Biochemist: The target is an ABM domain-containing protein from Actinomycetes: MRYLAQAIHYPKPEHRDDLIAAMGRMRAASAAVDGLEEIGGFEDADAGRLVAISVWSSLEAFQAGMAQLGAAIADVPFDEWERQKGSMQVFPQVA

The starting binder is an antibody Fv: VH: QVQLVQSGAEVKKPGASVKVSCKASGYNVEYYIINWMRQAPGQGLEWMGWIDFDDGETTYADKFQGRVTFTLDTSISTAYMELSRLRSDDTAVYYCARGQNMYLPSVLPYWGQGTLVTVSS VL: DVVMTQSPLSLPVTLGQPASISCRSSQSLSRGGSVAYLHWYLQKPGQSPQLLIYLVSNRASGVPDRFSGSGSGTDFTLKISRVEAEDVGVYYCMQALTLPYTFGQGTKLEIK

Here is the predicted structure of the unmutated complex.
Amino acid sequence: MRYLAQAIHYPKPEHRDDLIAAMGRMRAASAAVDGLEEIGGFEDADAGRLVAISVWSSLEAFQAGMAQLGAAIADVPFDEWERQKGSMQVFPQVA
Amino acid sequence: QVQLVQSGAEVKKPGASVKVSCKASGYNVEYYIINWMRQAPGQGLEWMGWIDFDDGETTYADKFQGRVTFTLDTSISTAYMELSRLRSDDTAVYYCARGQNMYLPSVLPYWGQGTLVTVSS
Amino acid sequence: DVVMTQSPLSLPVTLGQPASISCRSSQSLSRGGSVAYLHWYLQKPGQSPQLLIYLVSNRASGVPDRFSGSGSGTDFTLKISRVEAEDVGVYYCMQALTLPYTFGQGTKLEIK
Repeated sequence: MRYLAQAIHYPKPEHRDDLIAAMGRMRAASAAVDGLEEIGGFEDADAGRLVAISVWSSLEAFQAGMAQLGAAIADVPFDEWERQKGSMQVFPQVA
Repeated sequence: QVQLVQSGAEVKKPGASVKVSCKASGYNVEYYIINWMRQAPGQGLEWMGWIDFDDGETTYADKFQGRVTFTLDTSISTAYMELSRLRSDDTAVYYCARGQNMYLPSVLPYWGQGTLVTVSS
Repeated sequence: DVVMTQSPLSLPVTLGQPASISCRSSQSLSRGGSVAYLHWYLQKPGQSPQLLIYLVSNRASGVPDRFSGSGSGTDFTLKISRVEAEDVGVYYCMQALTLPYTFGQGTKLEIK
């Protein structure tokens, strides 16, 4: 069963490009991650937010792969770079 | 600058409870979890569990389930660990530690200074 | 619980020489990928533990490059290429794949 992971980030204006660069490092690291089928970073410019999407072959793949991707951004101080706390949610595929 | 400052040393009798505080500063506490560990004199480290500052959700190691309670006071950025029905083998230094970030919660780069709890009759 | 076994438990080393610490787990610390949930900490005398290495081989911020980690599955190694006086203390490996998180018994590094 495939899973969609969605992460939402609310950058401070002066840190928007820093967060986009961090998303790029996660995407670069994704080539070595088992069970990761899709990954991409997107912007909702009207809301001033960034949306990271990834699709995983299983929940187990997501749990293992997210730590591997997280190592690429271990130094990111989300609380300093964001104007409000983001979120991460994981949803099973139903269609 | 990230700091975790713990309450001072305590001496307790068997059967009592102890409540250790861990005050966080230098960062937005809602982003991070607090782990609790202990270290008996001359021995290694033992993980006790964690509490998420965002929603107050707790996870306890089975060994401590039913005796330990983690709580928060978000208004003063402070986490608490309460251990009840103390016995002499609960004598240890108790540590709080903060996770790295939302992607690496088990990686612990910041630790409090430790709180010695001595349980003696 | 996952048992973490370190060797040696006592490691006297001459300044400037290499040191190597082994950590073995009772279960694999990987979930089918290259990542293993194994971290290393140093506790200097009279201090709290400090993070050295996370996820086998990633150095924490501020950790000198003379520290390196390696391993996979159940076998992991921390290496110090040239031991310095400030490296004295107790080294712990920690597994973070399965609750409860568990630590090795520690390796006490001393200058001889």

Where do they meet?

Structural biologist: Every structure and binding outcome here comes from computation, not experiment. Numbering runs sequentially along each chain; antibody residues are marked heavy or light, and all others are the target's.

Heavy Y103 sits among M26, M66, I73, F78 and M88 and hydrogen-bonds to H9. Nearby, heavy Y31 lies against F78, D79, E82 and K85, while heavy D54 forms a salt bridge with K85. The light chain follows the helical surface from Q63 to A71. Each mutant is compared with the template, the best design so far.

Biochemist: What happens with heavy Y32→H / light G32→Y / light V35→S?

Structural biologist: Predicted affinity increases, and this becomes the template. Light G32 only grazes D34, whereas tyrosine covers D34, E60, A61 and A64. Light S35 trades packing against Q68 for a hydrogen bond to the A64 backbone. Heavy H32 gives up the tyrosine's bond to D79, so the light-chain gains probably outweigh that loss.

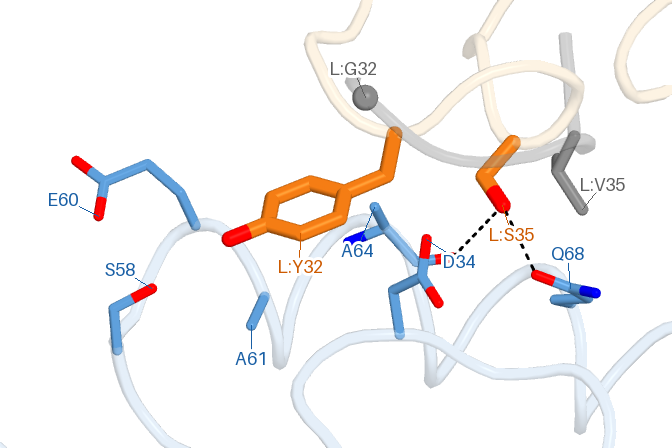
Light G32→Y / light V35→S, with old side chains gray, new ones orange, and target residues including D34, E60, A61 and A64 blue. Dashes in these pictures mark polar contacts in a single prediction; the text goes by what most predictions agree on, which may be fewer bonds.

Biochemist: And heavy E30→S / heavy I33→L?

Structural biologist: The modelled interaction gets stronger, so both mutations are kept. Heavy S30 no longer rests against K85 but preserves the backbone hydrogen bond. Heavy position 33 has no stable target contact before or after. The contacts don't explain the gain.

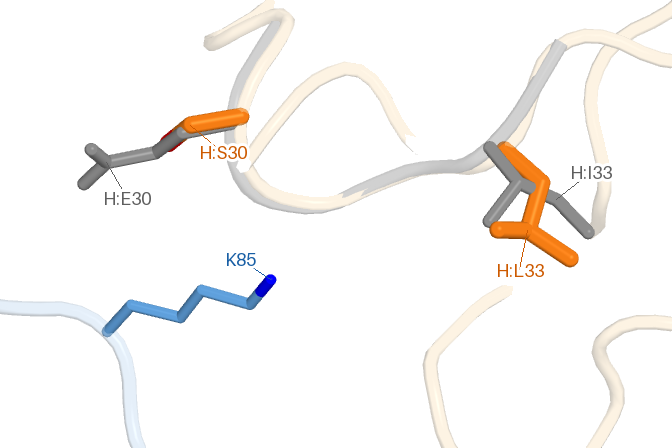
Heavy E30→S / heavy I33→L with target K85.

Biochemist: What about heavy D54→R / heavy N101→S?

Structural biologist: The predicted effect is strongly negative, and the template stands. No reliable pose emerges, so I can only infer from the old contacts. Arginine puts a positive charge where aspartate pairs with K85, and serine may be too short to replace the asparagine's bonds to the I73 and A74 backbone.

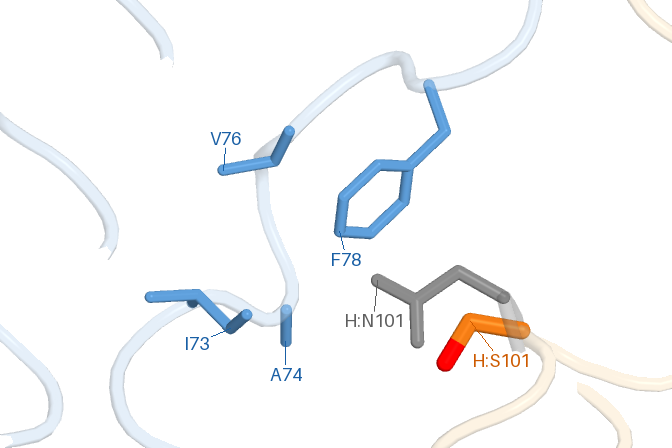
Heavy N101→S with target I73, A74, V76 and F78.

Biochemist: How does heavy N28→K / heavy Y31→W / heavy D54→R fare?

Structural biologist: Predicted affinity decreases sharply, and nothing is kept. Heavy K28 still contacts D79 but approaches the like-charged K12. Heavy W31 packs broadly, yet lacks the tyrosine's bonds to the Q84 and K85 backbone. Heavy R54 loses the K85 salt bridge, although heavy D52 picks one up. Any of the three mutations could contribute.

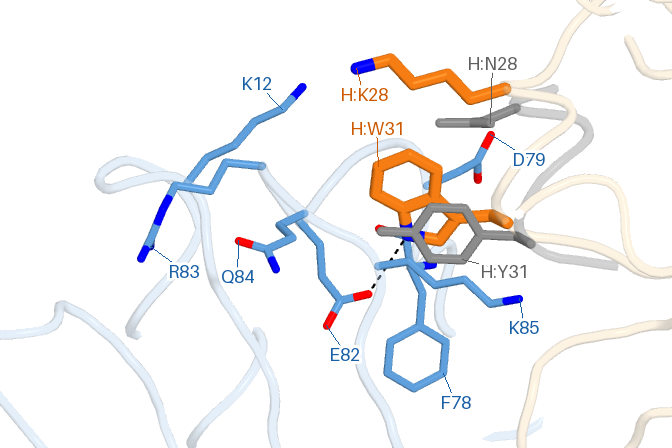
Heavy Y31→W / heavy N28→K with target K12, D79, E82, Q84 and K85.

Biochemist: What does heavy N28→M / heavy Q100→I / light Y54→M do?

Structural biologist: The modelled interaction gets much weaker, so the template stays. Heavy M28 retains the D79 contacts, but isoleucine has no amide to bond with the A74 backbone, and light M54 loses touch with A71. Neighbouring heavy N101 also loses its bonds to I73 and A74. Extra packing by heavy Y103 and heavy L104 apparently cannot compensate.

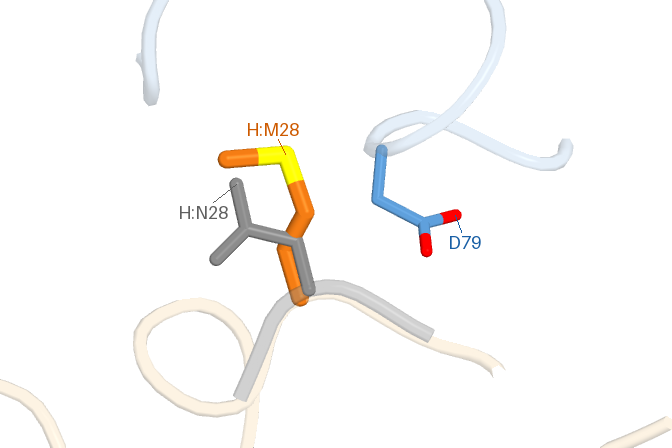
Heavy N28→M with target D79.

Biochemist: And heavy M102→L / light G33→R / light Y54→W?

Structural biologist: This mutant is dropped, with a large decrease in predicted affinity. Light R33 gains a salt bridge to D34, and light W54 still covers A71 and A74. However, heavy L102 keeps only M88, losing H9 and F78, and heavy N101 again lets go of the target backbone. A new charge pair need not rescue an interface disturbed elsewhere.

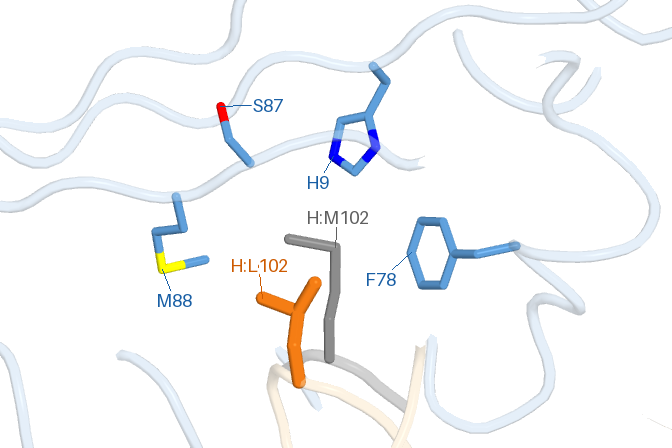
Heavy M102→L with target H9, F78, S87 and M88.

Biochemist: What comes of heavy M102→T / heavy L104→I / light Y32→V?

Structural biologist: A strongly negative predicted effect leaves the template in place. The pose shifts, with heavy T102 making no lasting contact and light V32 leaving the patch around E60 for a backbone bond to Q68. Heavy I104 adds contact with A71, but heavy N28 comes away from D79. Shortening side chains on both chains may unseat the antibody.

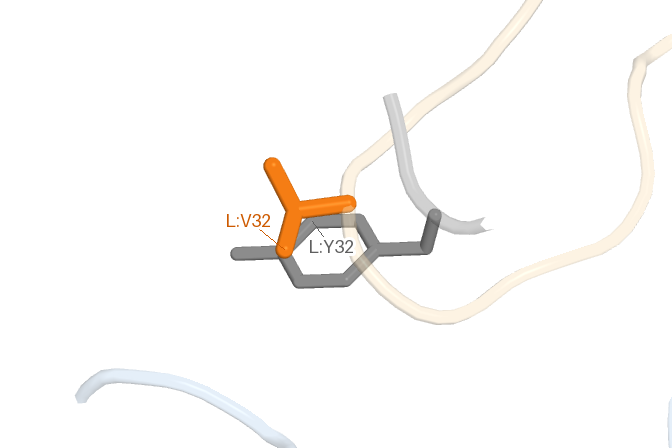
Light Y32→V, with the old binder laid onto the new pose and no target residue near enough to draw.

Biochemist: How about heavy Y103→F / light R31→S / light Y32→V?

Structural biologist: Predicted affinity decreases, so these are set aside. Without the hydroxyl, heavy F103 cannot hydrogen-bond to H9, and it also loses M26. Light S31 gives up packing against E60, while light V32 reaches only D34 and A61. The missing H9 bond is a plausible cause, though it isn't isolated.

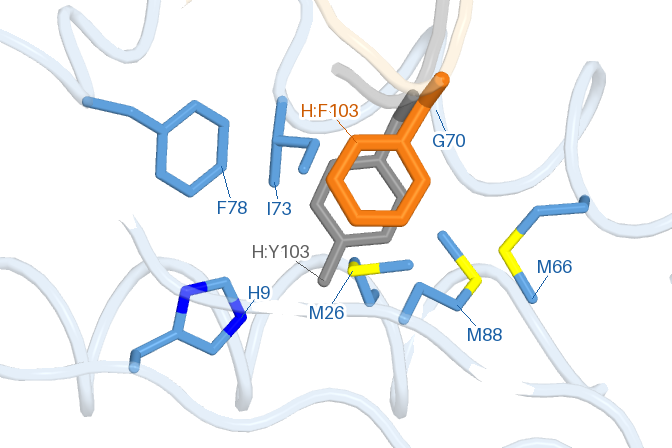
Heavy Y103→F with target H9, M26, M66, I73, F78 and M88.

Biochemist: What is the result of heavy Y31→E / light Y54→E / light N58→V?

Structural biologist: The modelled interaction gets far weaker, and the template holds. There is no dependable pose to inspect. Heavy Y31 normally lies beside D79 and E82, which would probably repel glutamate, and light Y54 covers A71 and A74, whose methyl groups offer a charge no partner. Light N58 only brushes A71 to begin with.

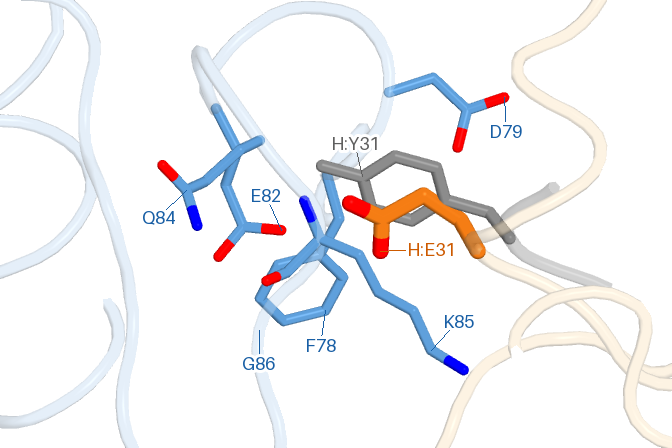
Heavy Y31→E with target F78, D79, E82, Q84 and K85.

Biochemist: And heavy S30→Y / light R31→T / light S35→H?

Structural biologist: The predicted effect is negative, and none carries forward. Heavy Y30 makes the same backbone bond to K85, gaining no contact from its ring. Light T31 only skims E60, and light H35 only skims Q68, where their predecessors pack. Looser light-chain contact may account for the decline.

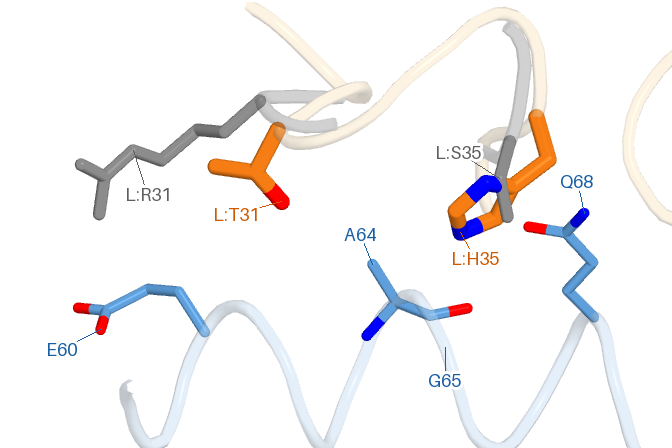
Light S35→H / light R31→T with target E60, A64, G65 and Q68.

Biochemist: What about heavy H32→Y / heavy G99→N / light R31→S?

Structural biologist: Predicted affinity increases, making this the template. Restored heavy Y32 packs against D79 and hydrogen-bonds to it, which histidine does not. Heavy N99 has no stable target contact, light S31 loosens contact with E60, and heavy N101 switches a bond from the backbone of A74 to that of V76. Regaining D79 is the likeliest benefit, though the other mutations may contribute.

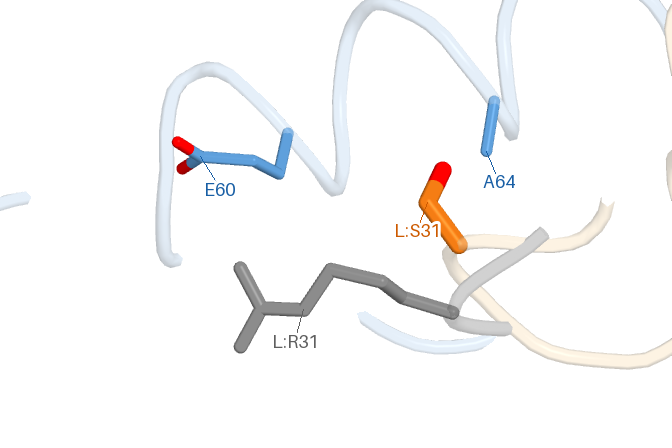
Light R31→S with target E60 and A64.

Biochemist: How does heavy Y31→F / heavy M102→L / light Y32→L compare?

Structural biologist: Predicted affinity is about the same, so the template is retained. Heavy F31 preserves the ring packing without the tyrosine's hydrogen bonds, heavy L102 moves from H9, F78 and M88 to G86 and S87, and light L32 keeps only A61. Even the salt bridge from heavy D54 to K85 disappears. The contacts don't explain why this costs so little, but the ring at heavy position 31 may matter more than its hydroxyl.

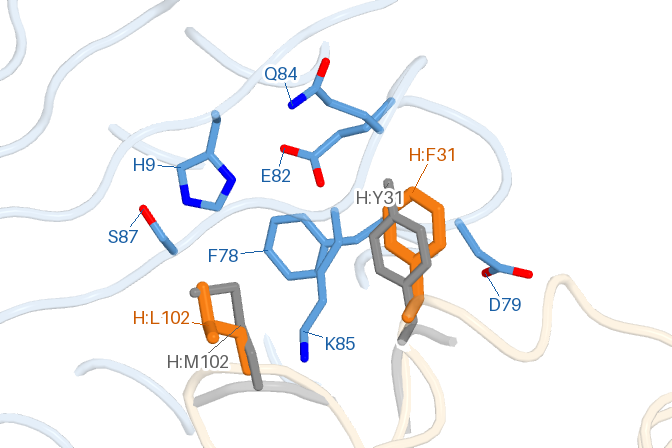
Heavy Y31→F / heavy M102→L with target H9, F78, D79, E82, K85 and S87.

Biochemist: And light Y32→I / light N58→Y?

Structural biologist: The predicted effect is roughly neutral, and neither is adopted. Isoleucine covers D34, E60 and A61 as the tyrosine does, suggesting that this patch doesn't require an aromatic ring. Light Y58 turns a glancing contact with A71 into packing, without evident benefit.

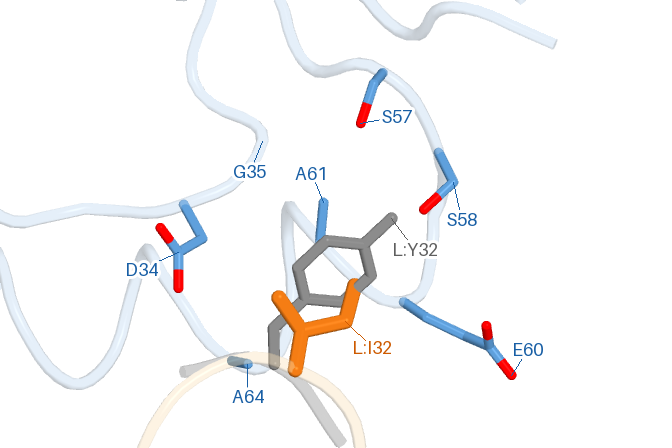
Light Y32→I with target D34, E60, A61 and A64.

Biochemist: What happens with heavy Y27→R / heavy Y31→N / heavy Y32→N?

Structural biologist: The modelled interaction gets much weaker, and the mutant is discarded. Heavy N31 abandons the tyrosine's seat and merely grazes G86 and M88, while heavy N32 loses D79. Heavy R27 exchanges a faint D79 contact for proximity to the positive K12. Small amides seem unable to replace the two rings, and repulsion may add to the cost.

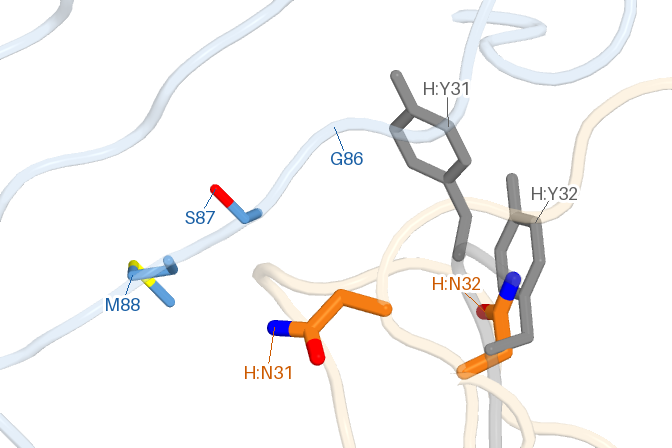
Heavy Y31→N / heavy Y32→N with target G86, S87 and M88, the old binder laid onto the new pose.

Biochemist: What does heavy Y31→V / heavy D54→W / light S35→R give?

Structural biologist: Predicted affinity decreases steeply, leaving the template unchanged. Heavy V31 reaches only D79. Heavy W54 touches K85 but cannot pair with its charge, and light R35 loses the bond to the A64 backbone. Heavy N101 also releases I73 and V76, so the damage is probably spread across the interface.

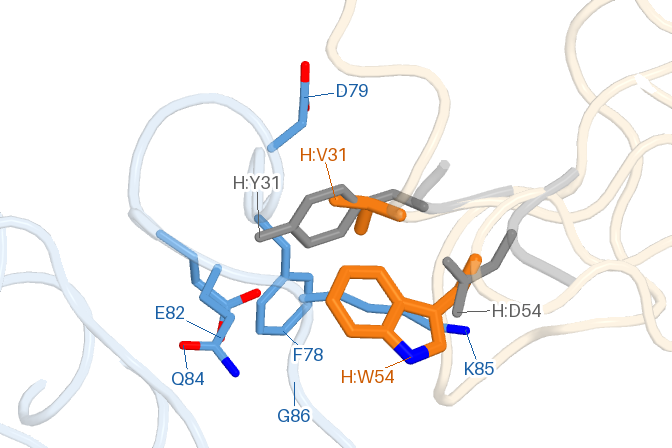
Heavy Y31→V / heavy D54→W with target F78, D79, E82 and K85.

Biochemist: How about heavy D54→Y / heavy L104→G / light L55→F?

Structural biologist: The predicted effect is strongly negative, so nothing is taken up. Heavy Y54 lies against K85 without a salt bridge, and glycine removes the side chain covering G70 and A74, perhaps also making the loop more flexible. Light F55 meets A67 just as leucine does, making the heavy-chain mutations the likelier causes.

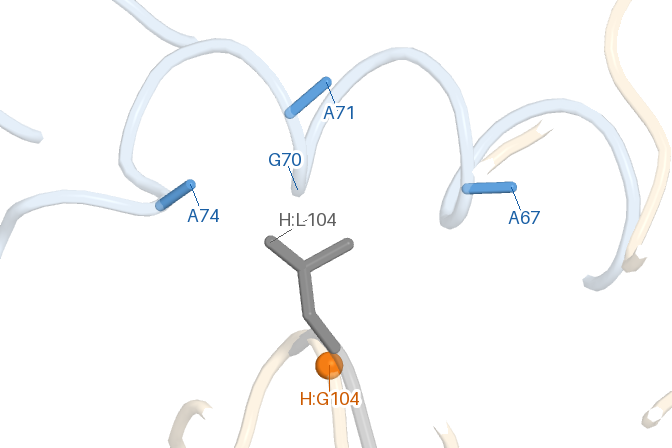
Heavy L104→G with target A67, G70, A71 and A74.

Biochemist: And heavy S30→E / heavy M102→P / light S35→P?

Structural biologist: The modelled interaction gets weaker, and the template remains. Heavy E30 keeps the backbone bond to K85. Heavy P102 holds F78 but loses H9 and M88, while light P35 still touches Q68 but no longer bonds to A64. Proline donates no hydrogen bond and constrains the backbone, either of which may matter here.

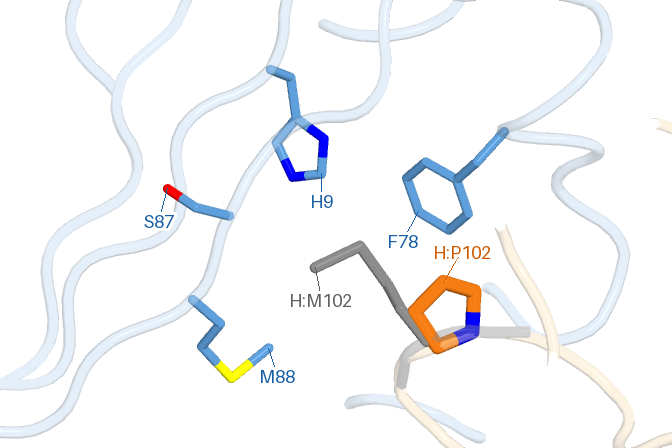
Heavy M102→P with target H9, F78, S87 and M88.

Biochemist: Which design is best overall?

Structural biologist: The template formed when heavy Y32 is restored, with a confidently modelled interface and far higher predicted affinity than the start. Its net mutations are heavy E30→S / heavy I33→L / heavy G99→N / light R31→S / light G32→Y / light V35→S.

Its sequence is: VH: QVQLVQSGAEVKKPGASVKVSCKASGYNVSYYLINWMRQAPGQGLEWMGWIDFDDGETTYADKFQGRVTFTLDTSISTAYMELSRLRSDDTAVYYCARNQNMYLPSVLPYWGQGTLVTVSS VL: DVVMTQSPLSLPVTLGQPASISCRSSQSLSSYGSSAYLHWYLQKPGQSPQLLIYLVSNRASGVPDRFSGSGSGTDFTLKISRVEAEDVGVYYCMQALTLPYTFGQGTKLEIK

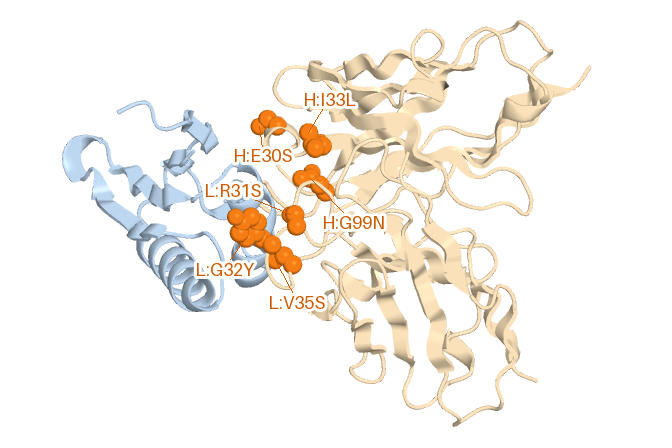
The whole final complex, with the target pale blue, the binder pale orange and side chains that differ from the start as orange spheres.

Biochemist: So what does this target want from a binder?

Structural biologist: The mutations come in groups, so individual preferences are inferences. The predictions favor tyrosine at heavy 103, filling the methionine-rich pocket and bonding to H9, flanked by hydrophobic side chains: methionine or possibly leucine at heavy 102, and leucine at heavy 104. Amides at heavy 100 and 101 suit the exposed target backbone from I73 to V76.

Along the charged stretch from D79 to K85, they favor tyrosine or phenylalanine at heavy 31, tyrosine at heavy 32 and aspartate at heavy 54, although one mutant loses that salt bridge without evident cost. They also favor tyrosine, isoleucine or leucine at light 32, serine at light 35, and tyrosine at light 54 over A71 and A74.

They argue against positive charges near K12 or K85, bulky replacements for heavy D54, small or acidic residues at heavy 31, glycine or proline in place of the heavy chain's hydrophobic contacts, and extra packing that comes at the expense of the amides' hold on the target backbone.